# Side-chain replacements in a minibinder against EEF1A lysine methyltransferase 3-like

The target is EEF1A lysine methyltransferase 3-like from Elasmobranchii (sharks and rays), or possibly one domain of it.

Target sequence: MESLTATMYHKYSSSKTPEIENLNSNPSIRRSNFEFCGFHLRIARFMGAEMGVSSYVWESGIVLCRYFEKENLNFTGKKLLELGSGTGIVGILATLLGGTVTMTDQPEIMKQINNNISINIPFACRHRLNTCALNWGEDHTHFATDYDIILGSDIVYSSSSYPALLDTLRYFCNQRTTIYLASELRSGNGSLPFHEMILPTHFNCQIVDRLDTKYIAVYKLTSKK

Starting binder, 63 residues: MTKEEEAEQEREDLEEAREALAILNEAMEDEEIDPGEFDRKMARYLALPQLYFRRKAEYEARR

Folding the sequences together gives this model.
């Protein structure tokens, strides 16, 4: 029997120091302020080379947060999984909106995510938030499949990852699951055909929000069965 | 319900949402608050969804 509860809750505790290199292990930290749903968020970004694109608050994540605000979403009693959390801003907001959230990314991103959790999430509601490493197409099958909502902002940008991402989305999506993807749609990386040709063969797909001046759309996916 | 009764109910709901948010913001700064107490304050705020719709419109108008 597979158990993800207590182990995942403490998997990336700040009590253990990872190996630290010179410049790359002590990145510049940048902070930005946001407000969504009446909550003030302060997001720190670690700017080291190993962070890559995960150190940025991408505009698709902001659009997804605005969508939650615009639609007055309440995640109380819902289990959520976030793929590619990056700075954590979307998963953090979802937790403040009442959700029980598992935030995932590559292991080297966990320090940034945990730092932003410590800044923005009161200790009293940390019991509803977990972080865990997840590599698409590799270890996603170790996770439970009882999530009500799957979140992904700006995770569709490299065509070599699309088969693994599709497998991961299909693994998690049951008949009660809603997937929200917020993506910048570009011709050069195949993200447009992925959302409009590939995903609809596997899911019911609906565009539920747009920021057309930035070519960003929020997709809502549900099971066909 | 009359239009006047609906408008009064809306004002009461907005006032309650503002109070609930103020209480929740204080609770967010309280590092020793009981998690159950915090969750009740959060649930109270989140149960007022129509106020997000109005605040969203006001938020965009004030940019």
């Amino acid at each position: 029997m597979e158990s993800l509860t207590a182990t995942m809750y403490h998997k990336y505790s700040s009590s253990k120091t990872p190996e630290i290199e010179n410049l790359n292990s002590n990145p510049s930290i940048r902070r930005s302020n946001f407000e969504f749903c009446g909550f003030h968020l302060r997001i720190a970004r670690f700017m080291g080379a190993e962070m890559g694109v995960s150190s940025y608050v991408w505009e698709s994540g902001i659009v997804l947060c605005r969508y939650f605000e615009k639609e007055n979403l309440n995640f109380t009693g819902k289990k959520l999984l976030e793929l590619g959390s990056g700075t954590g801003i979307v998963g953090i907001l979802a937790t403040l909106l009442g959700g029980t959230v598992t935030m995932t990314d590559q292991p080297e991103i966990m320090k940034q995510i945990n730092n932003n959790i410590s800044i923005n999430i009161p200790f009293a509601c940390r019991h509803r938030l977990n972080t865990c490493a997840l590599n698409w197409g590799e270890d996603h099958t170790h996770f439970a499949t009882d999530y009500d909502i799957i979140l992904g902002s700006d995770i569709v940008y490299s065509s070599s990852s699309y088969p693994a991402l599709l497998d991961t989305l299909r693994y998690f999506c049951n008949q009660r699951t809603t997937i929200y993807l917020a993506s910048e749609l570009r011709s050069g990386n195949g993200s447009l055909p992925f959302h409009e040709m590939i995903l609809p063969t596997h899911f019911n797909c609906q565009i539920v929000d747009r920021l057309d001046t930035k070519y960003i759309a929020v997709y809502k996916l549900t099971s066909k069965k | 319900m009359t239009k006047e009764e609906e408008a009064e109910q809306e004002r009461e709901d907005l006032e309650e949402a503002r109070e609930a948010l103020a209480i929740l913001n204080e609770a967010m700064e309280d590092e020793e608050i009981d998690p159950g107490e915090f969750d009740r304050k959060m649930a109270r705020y989140l149960a007022l969804p129509q106020l997000y719709f109005r605040r969203k419109a006001e938020y965009e108008a004030r940019r």

The site combines helices, loops and a strand. Binder helix 1 rests on target F39 and P122, while helix 2 reaches target L96, L97 and the stretch from P122 to R128. All structures and all gains, losses and ties described here are computed, not measured.

## Trial 1: K56L

The K56L variant's predicted grip on the target is looser than before. Binder K56, in helix 2, has no stable target contact, yet with leucine the complex cannot be placed reliably. Lost charge may matter, but contacts offer no explanation. The starting design remains the current lead.

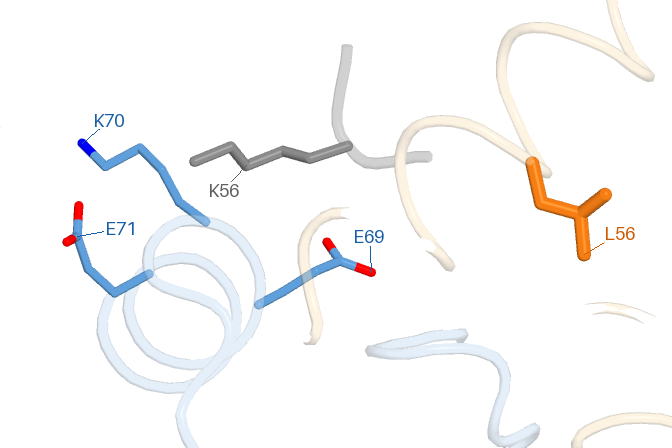
K56L overlaid on the earlier pose near target E69, K70 and E71, with the old side chain gray, the new one orange and target residues blue. Each close-up shows one of several predicted models, with close polar atoms joined by dashes; the text follows the consensus of the predictions, so the two can differ.

## Trial 2: F38W and K56E

At a first pass, F38W with K56E seems to hurt predicted binding. Binder F38, in helix 2, lies against target P122, A124 and C125, whereas the variant's pose is uncertain. The larger ring or the charge reversal could be responsible, and neither is kept.

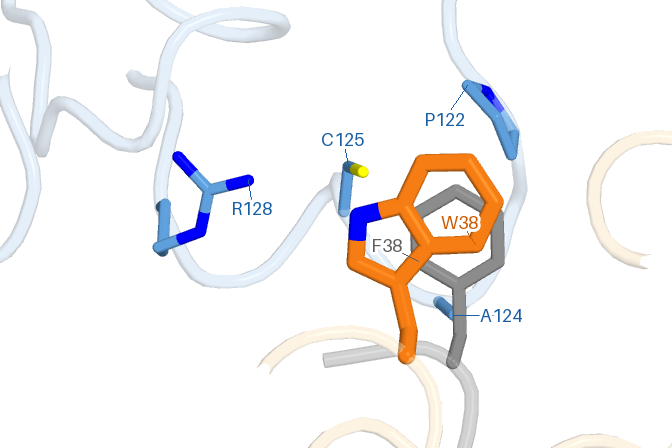
F38W with target P122, A124, C125 and R128.

## Trial 3: N25H

N25H probably leaves the binder holding the target more tightly, as modelled. The helix 1 asparagine has no lasting partner, but histidine hydrogen-bonds to the backbone of target G38 in a shifted pose. Its longer reach plausibly allows this bond. N25H enters the current lead.

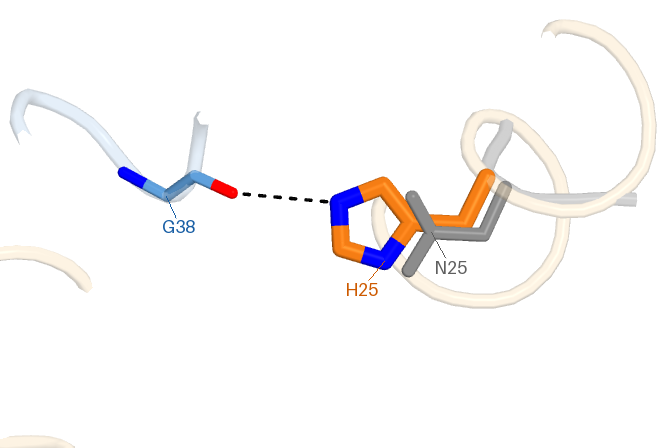
N25H beside target G38, with the old binder overlaid on the new pose.

## Trial 4: P35S and A57L

With P35S and A57L, both in helix 2, the computed grip is about as tight as before. Binder P35 grazes target A124 and H127, and serine settles against A124. Position 57 engages nothing either way, while binder F53 loses contact with target C37. Neither replacement is retained.

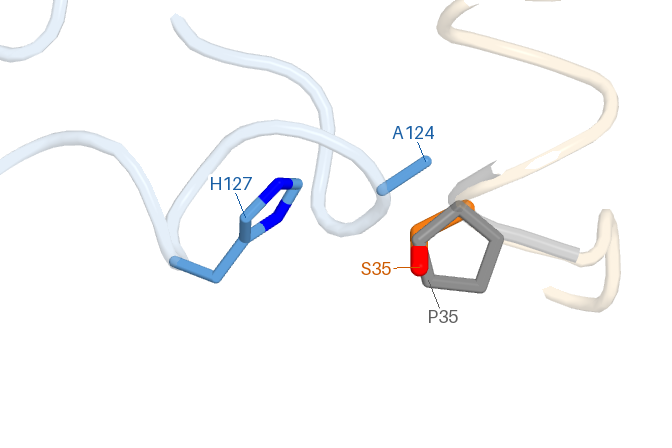
P35S with target A124 and H127.

## Trial 5: L48Q

L48Q appears to hurt predicted binding greatly. Binder L48, in helix 2, only brushes target N72, yet glutamine leaves no dependable pose. So marginal a contact hardly explains the loss; the leucine may instead support the binder's own fold. L48 stays.

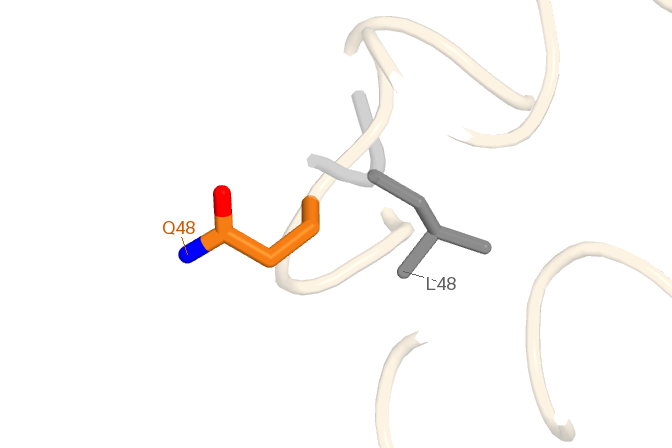
L48Q overlaid on the earlier pose, with no target residue close enough to draw.

## Trial 6: A57L

A57L alone is expected to leave binding about as tight. Neither side chain holds a target contact, so the added hydrophobic bulk apparently finds no use. The pose moves, and binder F53 again parts from target C37. The current lead is unchanged.

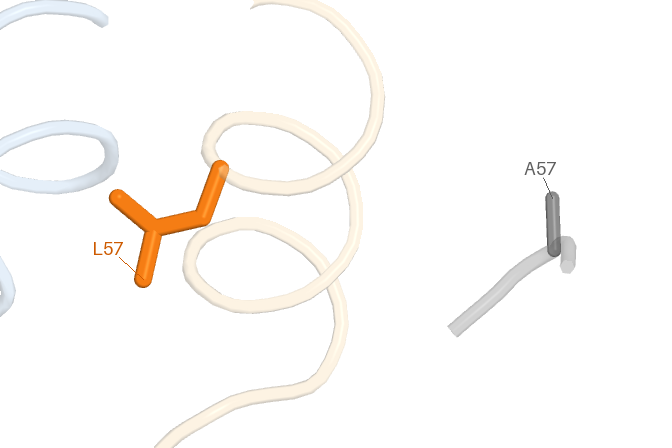
A57L with the old binder overlaid on the new pose and no target residue close enough to draw.

## Trial 7: F38I

The F38I variant's predicted grip is far looser than before. Phenylalanine covers target P122, A124 and C125, while isoleucine yields no reliable pose. A shorter, branched side chain probably cannot replace the flat ring on this nonpolar patch. F38 stays.

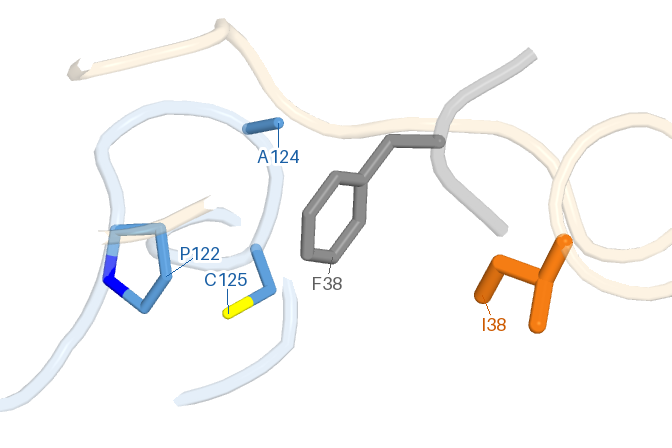
F38I overlaid on the earlier pose, with target P122, A124 and C125.

## Trial 8: K56R

K56R seems neutral for predicted binding. The pose shifts, but arginine, like lysine, finds no consistent target partner. Set beside K56L, this suggests that a positive, or at least polar, side chain suits the position. K56R is not adopted.

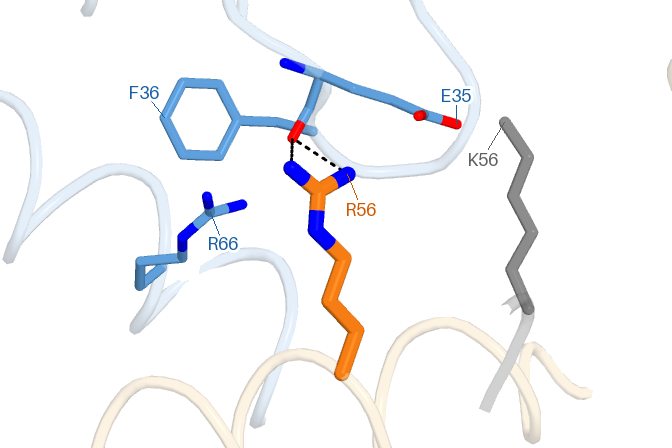
K56R near target E35, F36 and R66, with the old binder overlaid on the new pose.

## Trial 9: M42Q

In the model, M42Q probably tightens binding. The helix 2 methionine rests against target L96, whereas glutamine hydrogen-bonds to the L96 backbone and to target R128. An amide of similar length appears to satisfy polar groups that methionine leaves unused. M42Q joins the current lead.

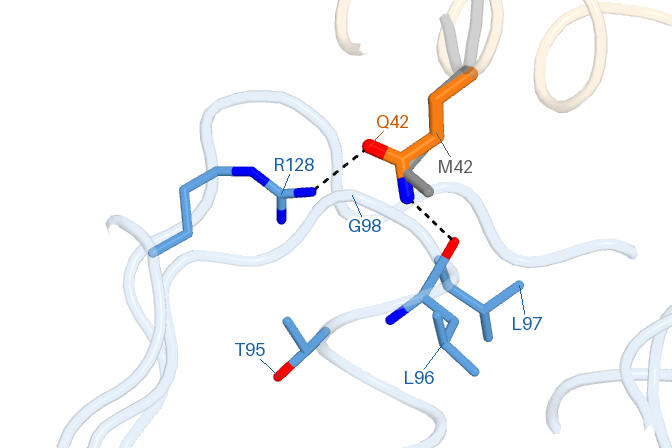
M42Q with target T95, L96, L97, G98 and R128.

## Trial 10: P49K and Y59R

With P49K and Y59R, both in helix 2, the predicted grip is far tighter than before. Binder P49 skims target N72, lysine lightly touches M8, N72 and L73, and position 59 stays unengaged. In the shifted pose, binder D39 hydrogen-bonds to target H127, binder L46 meets target N74, and binder F53 meets target L4.

Removing a proline may let the helix seat better, but neither replacement is tested alone. Both are carried forward.

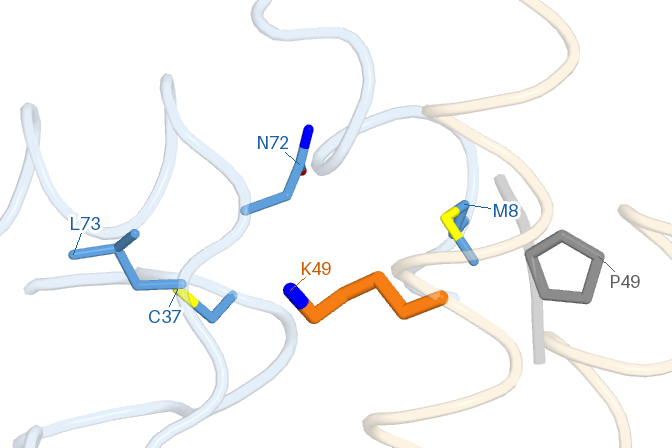
P49K with target M8, C37, N72 and L73, the old binder overlaid on the new pose.

## Trial 11: H25N

The reversion H25N seems to hurt computed binding. The hydrogen bond to the target G38 backbone disappears. Binder Q42 also loses a bond to the target T95 backbone, and binder F53 leaves target L4 and T5, although binder P35 gains contact with target H127. This supports histidine's role as an anchor, and H25 stays.

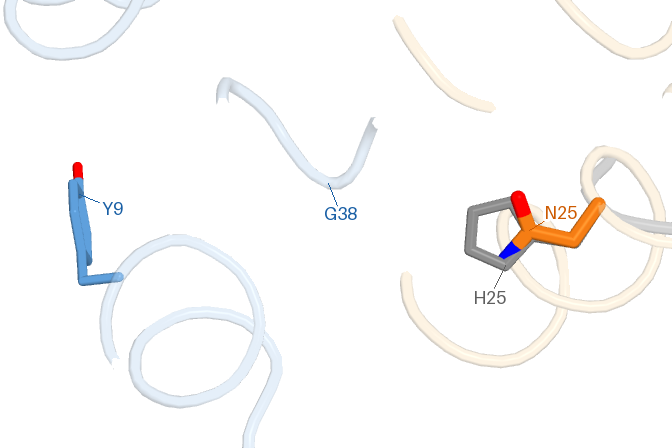
H25N with target Y9 and G38.

## Trial 12: Q42F

Q42F is expected to leave the binder holding the target far less tightly. Hydrogen bonds to target R128 and the T95 and L96 backbones give way to packing against target F39 and L96. Binder L24 and M28 lose target F39, and binder H25 loses target G38, despite new contacts elsewhere. The ring probably displaces helix 1 as well as sacrificing polar bonds. Q42 stays.

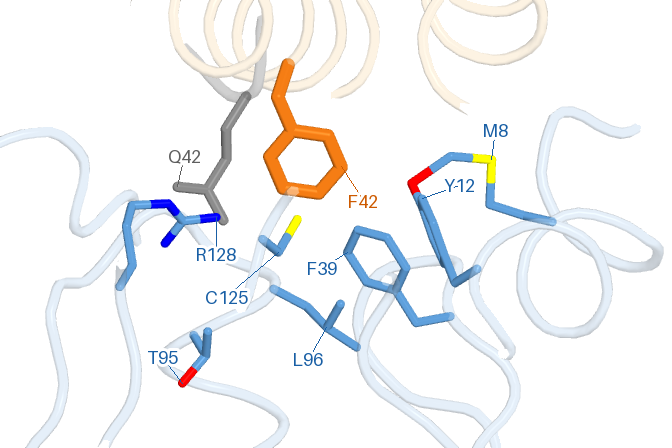
Q42F with target residues including F39, T95, L96 and R128.

## Trial 13: L46N

The L46N variant's modelled grip is far looser than before. The helix 2 leucine lies against target N74 and L97. Asparagine still touches N74 and hydrogen-bonds to N74, T76 and the L97 backbone, while binder L21 and H25 gain contact with target Y12. The new bonds apparently fail to repay the lost hydrophobic packing and the cost of burying an amide. L46 stays.

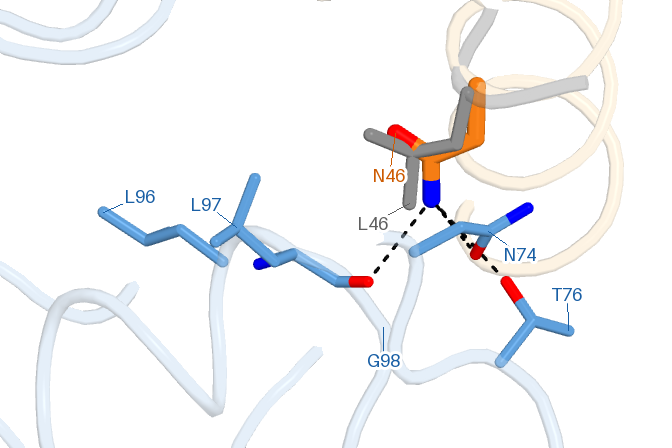
L46N with target N74, T76, L96, L97 and G98.

## Trial 14: L14W and R18F

L14W with R18F, both in helix 1, appears to hurt predicted binding. Position 14 has no stable target contact either way. Binder R18 grazes target T7, whereas phenylalanine rests on target G38, and binder F53 loses target T5. The two effects cannot be separated, and neither replacement is kept.

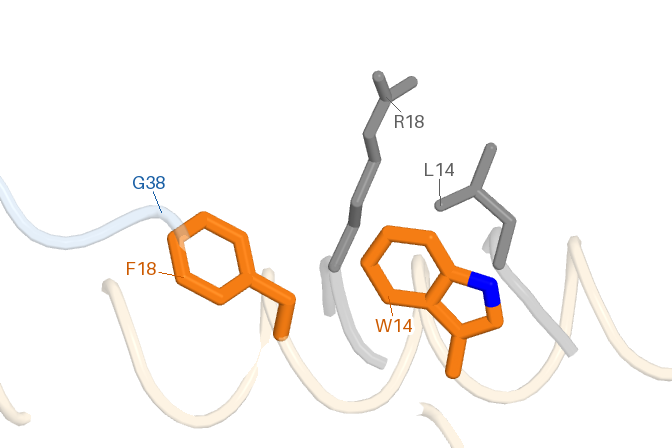
R18F and L14W with target G38, the old binder overlaid on the new pose.

## Trial 15: F53L

F53L probably loosens binding, according to the prediction. The helix 2 phenylalanine spans target L4, T5, M8 and N72, but leucine retains only N72 as the pose moves. It seems too small to bridge to the target's N-terminal helix. F53 stays.

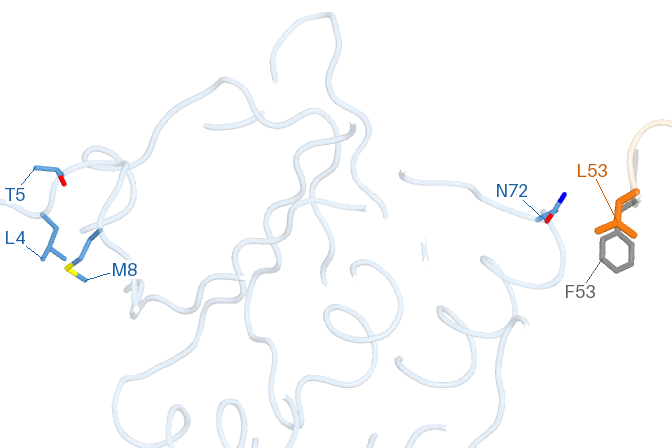
F53L with target L4, T5, M8 and N72.

## Trial 16: A17W and Y52F

With A17W in helix 1 and Y52F in helix 2, the computed grip is looser than before. Neither position holds a target contact before or after. Binder Q42 nevertheless loses its bond to the target T95 backbone, and binder F53 loses target L4 and T5, suggesting an indirect effect of either replacement or both. Neither is retained.

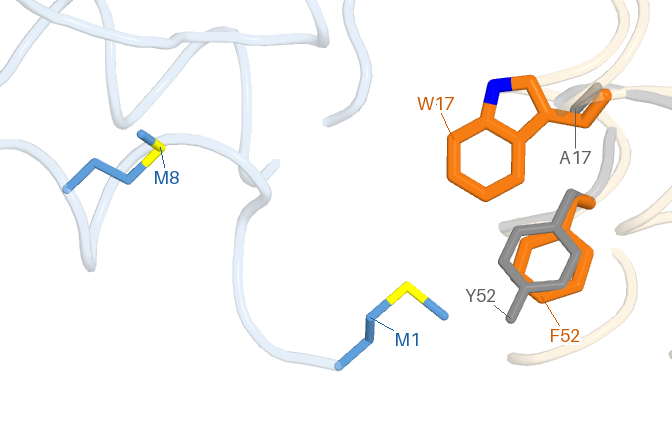
Y52F and A17W with target M1 and M8.

## The final design

The best design comes from trial 10 and carries N25H, M42Q, P49K and Y59R. It is predicted to bind far better than the start, with a confidently modelled interface.

Final sequence: MTKEEEAEQEREDLEEAREALAILHEAMEDEEIDPGEFDRKQARYLALKQLYFRRKAEREARR

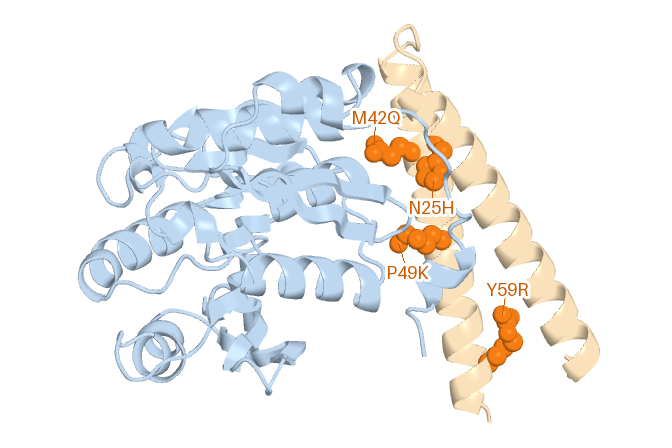
The final complex, with the target pale blue, the binder pale orange and side chains that differ from the start as orange spheres.

## What the target wants from a binder

The predictions favor phenylalanine at binder position 38, against target P122, A124 and C125, and at 53, against target L4, T5, M8 and N72. They favor leucine at 46, against target L97 and N74. Binder L24, M28 and Y45 cover target F39, though these positions are not varied.

Polar groups are favored at particular spots: histidine at 25 for the target G38 backbone, and glutamine at 42 for target R128 and the T95 and L96 backbones. Binder D39 also pairs with target H127 and R128, and binder Q50 with target N74. K49 and R59 are supported only as a pair.

The predictions argue against smaller aliphatic side chains at 38 or 53, a ring at 42, asparagine at 25 or 46, glutamine at 48 and leucine at 56. Added hydrophobic bulk outside the contact surface brings no predicted gain in these trials.